# Mutating a nanobody against a type II mannose-6-phosphate isomerase domain

The target is a Cytophagales protein containing a type II mannose-6-phosphate isomerase C-terminal domain, and the binder is a nanobody.

Target sequence: MKSKAKTYTRNDVNVYKDSGSWGQFEQYCHKEPCTVKLINIKAGKELSLQYHENRSEFWKIISGDPILVIGDMIIEGQKDDEFFIPTLTEHQIITQGKPATILEIAYGVFEEADTERSIKESTSV

Starting design: QVQLVESGGGLVQAGGSLRLSCAASGFTLSGAQSYWYRQAPGKEREWVAAIIVRRGRTRYADSVKGRFTISRDNAKNTVYLQMNSLKPEDTAVYYCNVFQFLIRGGMYDYWGQGTQVTVSA

Numbering is sequential along each chain, with no antibody scheme. Every structure and outcome here is a computer prediction, not a measurement.

In the starting design, CDR1 residues Q33 and Y35, framework W47 and much of CDR2 gather around the target's T87–E90 loop, where the binder's R54, R57 and R59 form salt bridges with E90. CDR2 also reaches target G71 and D72. CDR3 lies across target M73, I75, F83 and F84, with polar contacts at D81 and T9–N11.

## R59Q + R104K

The binder's R59 touches target Y51 and L88, hydrogen bonds to Y51 and pairs with E90. Its R104 meets target Q78, bonds to the E76 backbone and pairs with D81. With R59Q + R104K, predicted binding worsens sharply.

No reliable pose emerges. Glutamine drops the charge facing E90, and lysine offers fewer hydrogen bonds than arginine, so either could be responsible. The starting design stays.

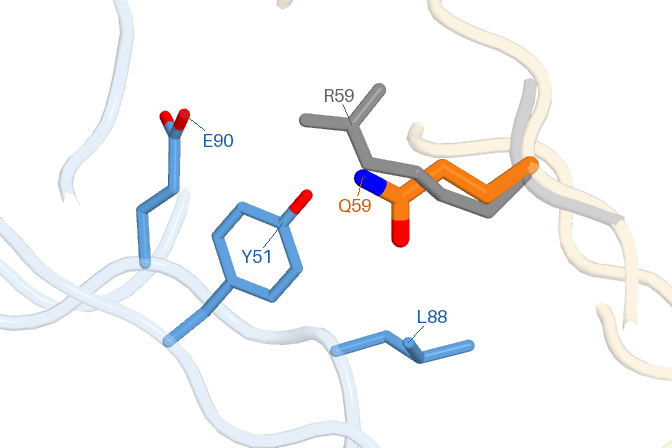
R59Q, laid onto the earlier pose, with target Y51, L88 and E90; in close-ups the old side chain is gray, the new one orange and the target blue. Throughout, dashed lines are the polar contacts of just the one model drawn; only those that persist from model to model count as bonds in the text.

## V53R + F101L

The binder's V53 rests against target G71 and D72, and its F101 against M73, I75 and F83. In this variant, modelled recognition of the target is better.

R53 forms a salt bridge with D72 and reaches M73, while L101 keeps M73 and F83. The binder's R55 now also touches D72. The added charge pair may help, though the mutations are not separated. Both carry forward in the best design so far.

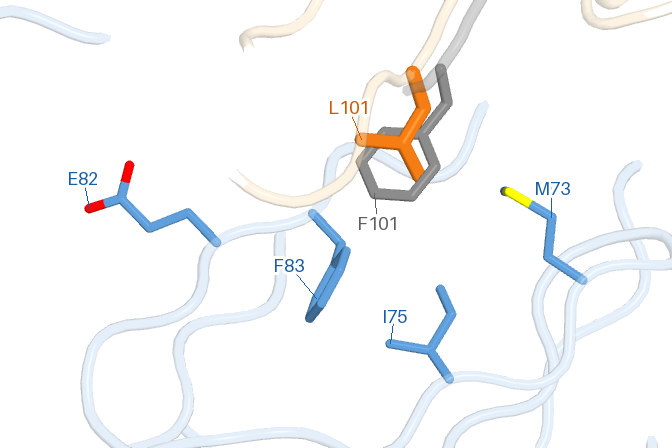
F101L with target M73, I75, E82 and F83.

## R53F + R55L

The binder's R53 pairs with target D72 and touches M73. Its R55 lies against D72 and bonds to it through the backbone. Under R53F + R55L, predicted binding is better.

F53 covers G71 and M73, and L55 retains the contacts of R55. The salt bridge is therefore apparently dispensable, perhaps because nonpolar contact compensates. Both mutations are kept.

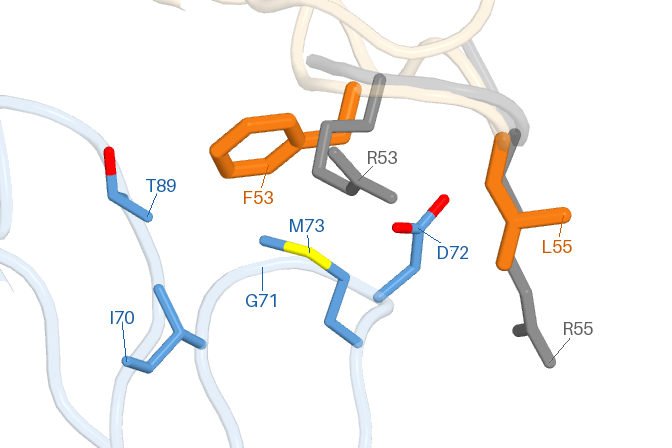
R53F and R55L with target I70, G71, D72, M73 and T89.

## F99V + I103T

In CDR3, F99 sits against target R10, F84 and P86, and I103 against I75. This variant's predicted affinity sinks far below that of the best design so far.

The complex cannot be placed with confidence. Both side chains shrink and one turns polar, which plausibly leaves hydrophobic target surface poorly covered. Neither is adopted.

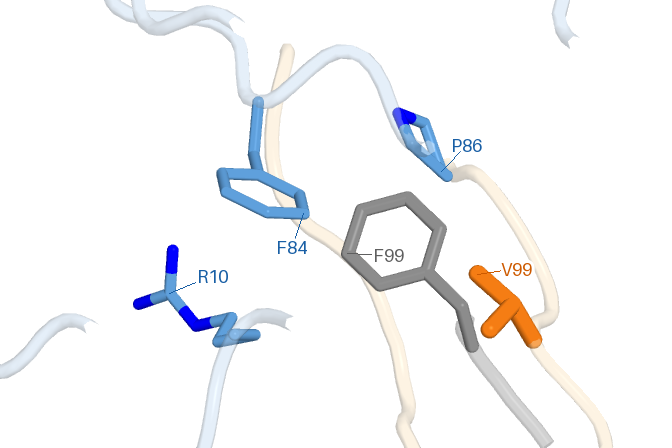
F99V with target R10, F84 and P86.

## L55F + I103Y

The binder's L55 touches target D72 and makes a backbone hydrogen bond to it, while I103 contacts I75. L55F + I103Y is expected to weaken binding greatly.

F55 has no consistent contact with the target. Y103 reaches M73 and I75, but the binder's F53 loses M73. The larger rings may disturb the fit of neighboring residues. Both are discarded.

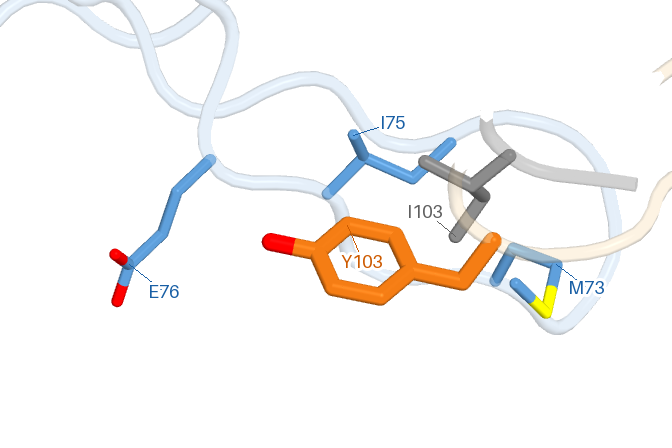
I103Y with target M73, I75 and E76.

## R59A + F99T

The binder's R59 lies along target Y51 and L88, bonds to the L88 backbone and pairs with E90. Its F99 contacts R10, F84 and P86. Versus the best design so far, this variant is predicted to be a much weaker binder.

No dependable pose is found. Small residues probably cannot span these surfaces, although the share of each mutation is unknown. The design stays as it was.

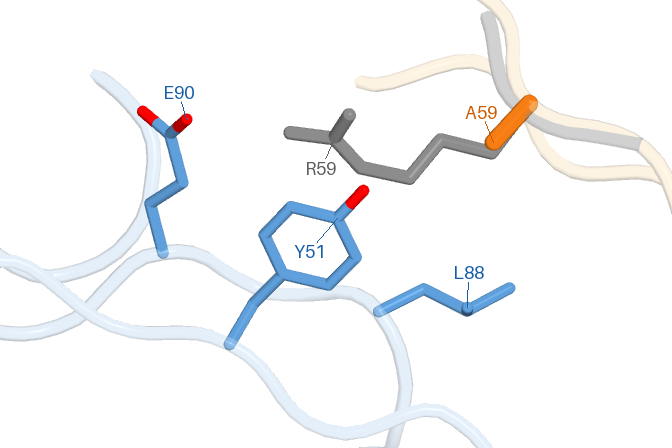
R59A, laid onto the earlier pose, with target Y51, L88 and E90.

## Y35I + F99W

The binder's Y35 touches target P86 and L88 and hydrogen bonds to the T87 backbone. Nearby, F99 meets R10, F84 and P86. With these mutations, computed binding worsens greatly.

I35 only grazes T87 and L88 and has no hydroxyl to supply the bond. W99 touches P86 and T89, giving up R10 and F84, and several CDR2 contacts disappear. A larger ring at 99 seems not to fit the same site, at least beside I35. Neither is kept.

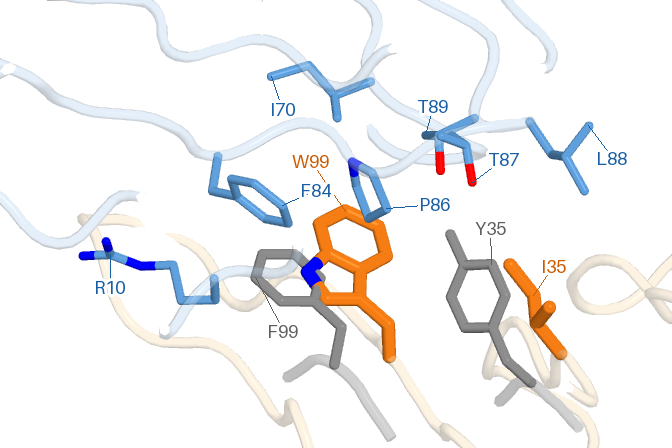
F99W and Y35I with target R10, I70, F84, P86, T87, L88 and T89.

## F53R + L101M

The binder's F53 covers target G71 and M73, and its L101 touches M73 and F83. In this variant, predicted recognition of the target is essentially intact.

R53 restores the D72 salt bridge, and M101 trades M73 for I70 while keeping F83. The binder's I52 and R59 each lose a contact with target L88. Gains and losses may cancel, and the best design so far stands.

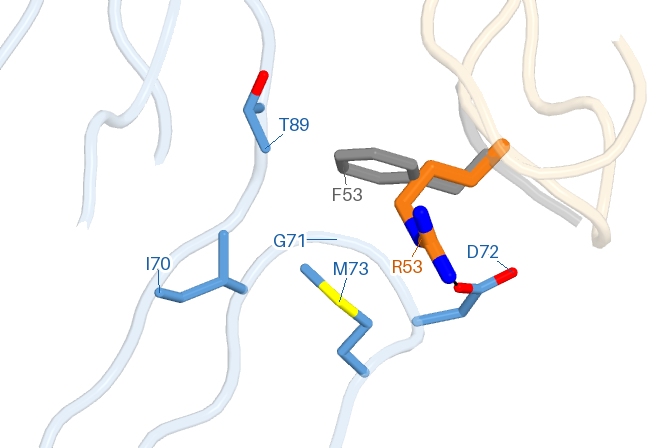
F53R with target I70, G71, D72, M73 and T89.

## F53R + L102I

F53, over target G71 and M73, again becomes arginine, this time alongside a mutation of binder L102, which makes no lasting target contact. Under F53R + L102I, modelled binding is about the same.

R53 pairs with D72 and touches M73, while I102 also stays off the target. Position 53 appears to accept either a ring or a long charged chain that reaches M73. The variant is not carried forward.

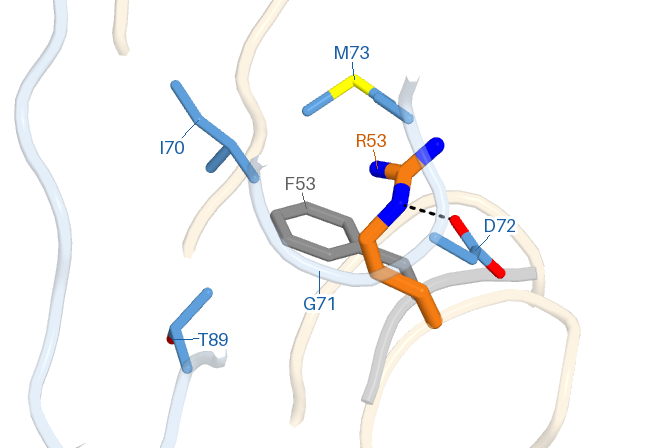
F53R with target I70, G71, D72, M73 and T89.

## R54I + D109N

The binder's R54 now bonds to target D72 through its backbone. Its D109 hydrogen bonds to target T9 and the backbone of R10 and N11. This variant's predicted affinity falls below that of the best design so far.

I54 preserves the backbone bond, but N109 merely brushes N11 and V13, and the binder's F99 loses R10. A carboxylate suits the backbone NH groups at the start of a helix, so its loss is the likelier cause. Neither mutation is retained.

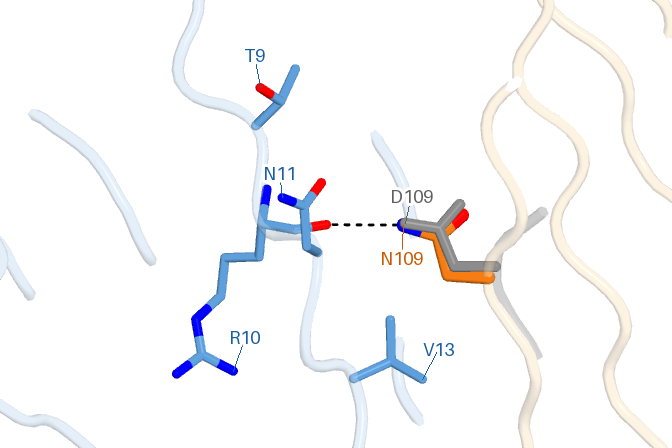
D109N with target T9, R10, N11 and V13.

## R57Y + R104K

The binder's R57 now only skims target E90, whereas R104 engages Q78, the E76 backbone and D81. R57Y + R104K is expected to weaken binding severely.

The prediction settles on no trustworthy pose. Both variants containing R104K behave this way, suggesting that charge alone cannot replace arginine there, though the mutation is never tested by itself. The pair is dropped.

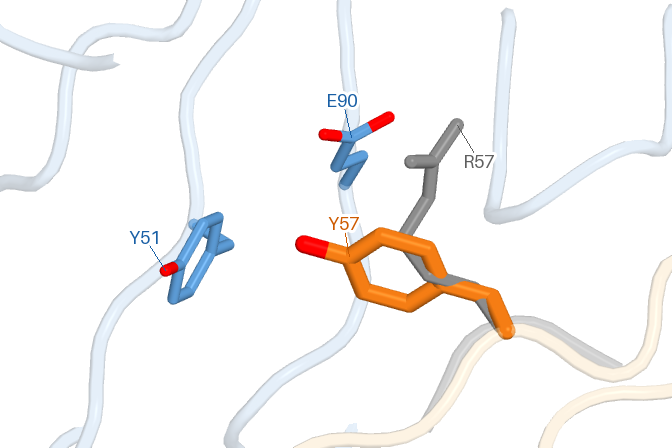
R57Y, laid onto the earlier pose, with target Y51 and E90.

## R57K + R59I

The binder's R57 makes marginal contact with target E90. Its R59 pairs with E90, touches Y51 and L88, and bonds to the L88 backbone. Versus the best design so far, this variant is a far weaker binder in the prediction.

K57 picks up a salt bridge with E90, and I59 still touches Y51 and L88 but makes no polar bonds. Dividing arginine's roles between neighbors apparently does not reproduce its hold. Both are set aside.

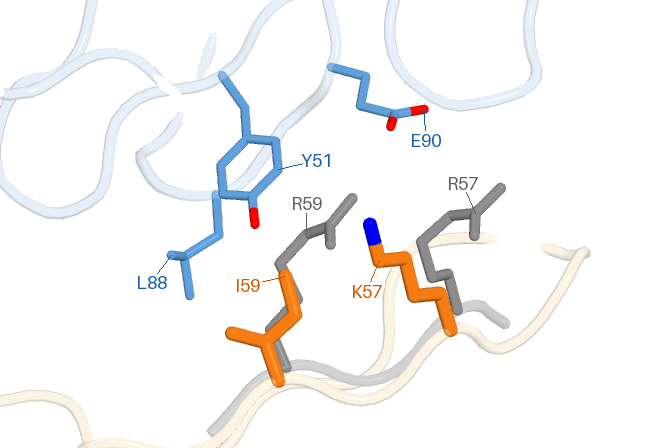
R59I and R57K with target Y51, L88 and E90.

## R54K + D109H

The binder's R54 makes a backbone bond to target D72, and its D109 bonds to T9, R10 and N11. With R54K + D109H, predicted binding worsens sharply.

No convincing pose remains. Lysine could in principle keep a backbone bond, so suspicion falls on histidine, which is bulkier than aspartate and lacks its negative charge. The design is unchanged.

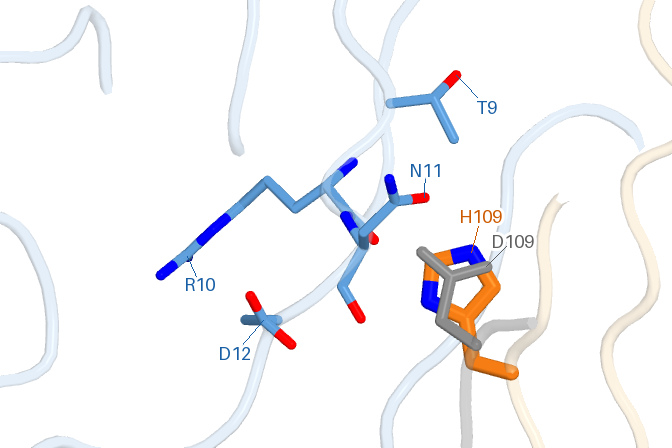
D109H with target T9, R10, N11 and D12.

## F53V + R54V

The binder's F53 lies over target G71 and M73, next to the backbone bond from R54 to D72. In this variant, computed recognition of the target is much poorer.

The pose shifts, V53 touches G71 and D72 without reaching M73, and V54 hardly meets D72. Adjacent short, branched residues may fit this loop poorly. Neither is adopted.

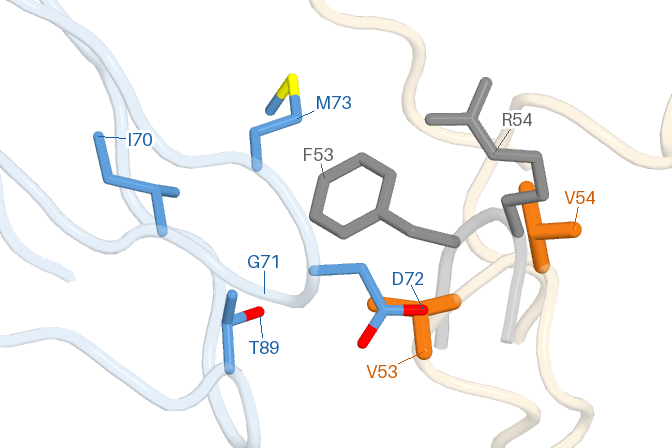
F53V and R54V with target I70, G71, D72, M73 and T89.

## L101M + L102I

The binder's L101 contacts target M73 and F83, and L102 has no stable target contact. Under L101M + L102I, predicted binding is better.

M101 touches I70 and F83, I102 remains off the target, and the binder's I103 gains F83. Flexible methionine may let CDR3 settle more closely. Each mutation gave a level result alongside F53R, so either they work together or F53R masked a gain. Both carry forward.

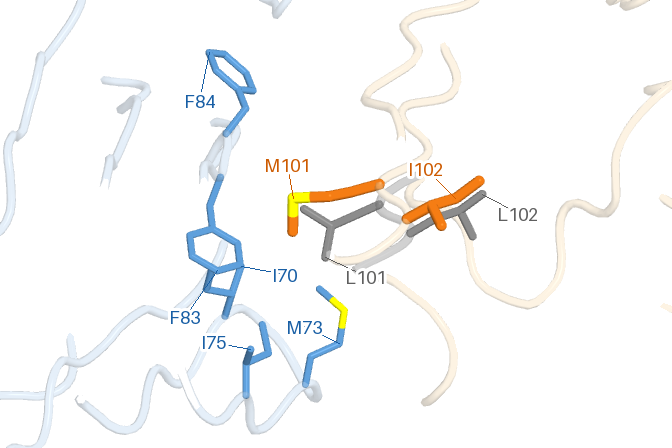
L101M and L102I with target I70, M73, I75, F83 and F84.

## F53K + L55F

The binder's F53 now touches target G71, M73 and T89, while L55 contacts D72 and bonds to it through the backbone. This variant's predicted affinity drops below that of the best design so far.

K53 touches D72 and pairs with E90 but leaves M73. F55 again fails to hold the target. The new salt bridge seemingly does not repay these losses, and the pair is discarded.

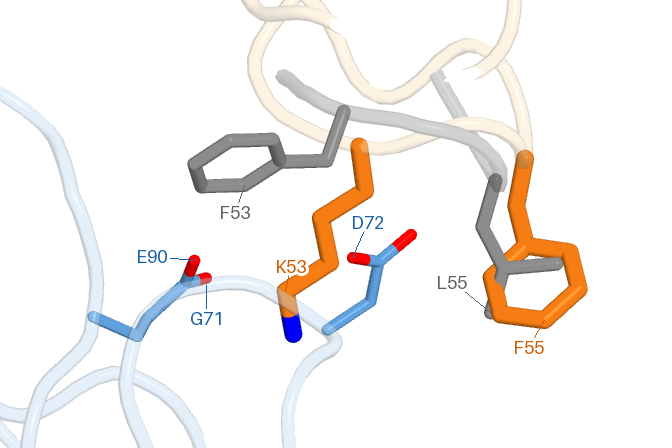
F53K and L55F with target G71, D72 and E90, the old binder laid onto the new pose.

## I103R + M107N

The binder's I103 rests on target I75 and F83, and its M107 on E82, F83 and F84. I103R + M107N is expected to weaken binding greatly.

R103 moves to M73 and bonds to the I74 backbone, while N107 touches R10 and bonds to the F84 backbone. Both leave F83, and the binder's F53 loses M73. The hydrogen bonds probably cannot make up for the lost hydrophobic contact. Neither mutation is kept.

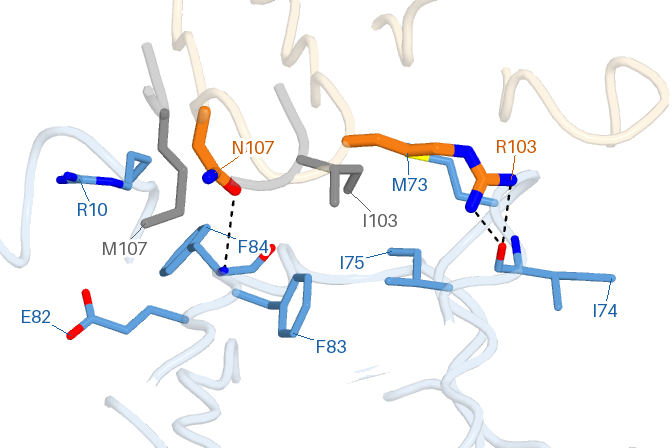
M107N and I103R with target R10, M73, I74, I75, E82, F83 and F84.

## The resulting design

The overall best carries V53F + R55L + F101M + L102I relative to the start. It is predicted to bind far better, with a confidently modelled interface.

Final design: QVQLVESGGGLVQAGGSLRLSCAASGFTLSGAQSYWYRQAPGKEREWVAAIIFRLGRTRYADSVKGRFTISRDNAKNTVYLQMNSLKPEDTAVYYCNVFQMIIRGGMYDYWGQGTQVTVSA

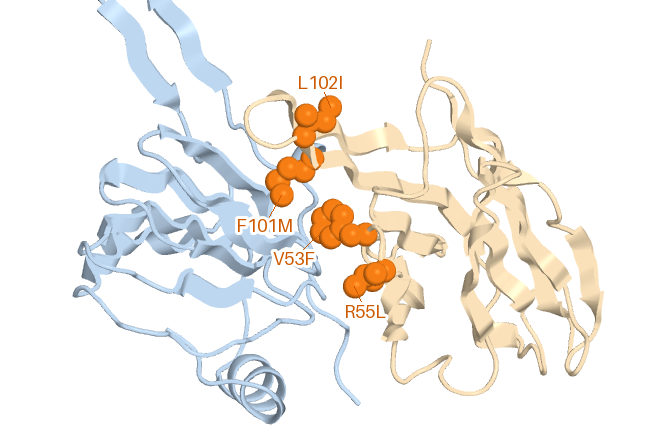
The whole final complex, with the target pale blue, the binder pale orange and side chains that differ from the start as orange spheres.

## What this target wants

Mutations come in pairs throughout, so preferences at single positions are inferences. The predictions favor nonpolar coverage of the target's I70, M73, I75, F83, F84 and P86. The binder supplies it with F99, M101, I103 and M107 in CDR3 and F53 in CDR2. Arginine at 53, which also reaches M73, is a workable alternative.

Around that patch, they favor specific polar side chains on the binder: Y35 for the target's T87 backbone, R59 for Y51, L88 and E90, R104 for E76, Q78 and D81, and D109 for T9–N11. Binder positions 54 and 55 hold target D72 through their backbones, with arginine and leucine in the best design.

The predictions disfavor variants that shrink or enlarge F99, put phenylalanine at 55, place polar or bulky residues at 103, make 107 polar, or replace Y35, R59, R104 or D109, even with close relatives. An added salt bridge or hydrogen bond tends not to compensate when established contacts are lost.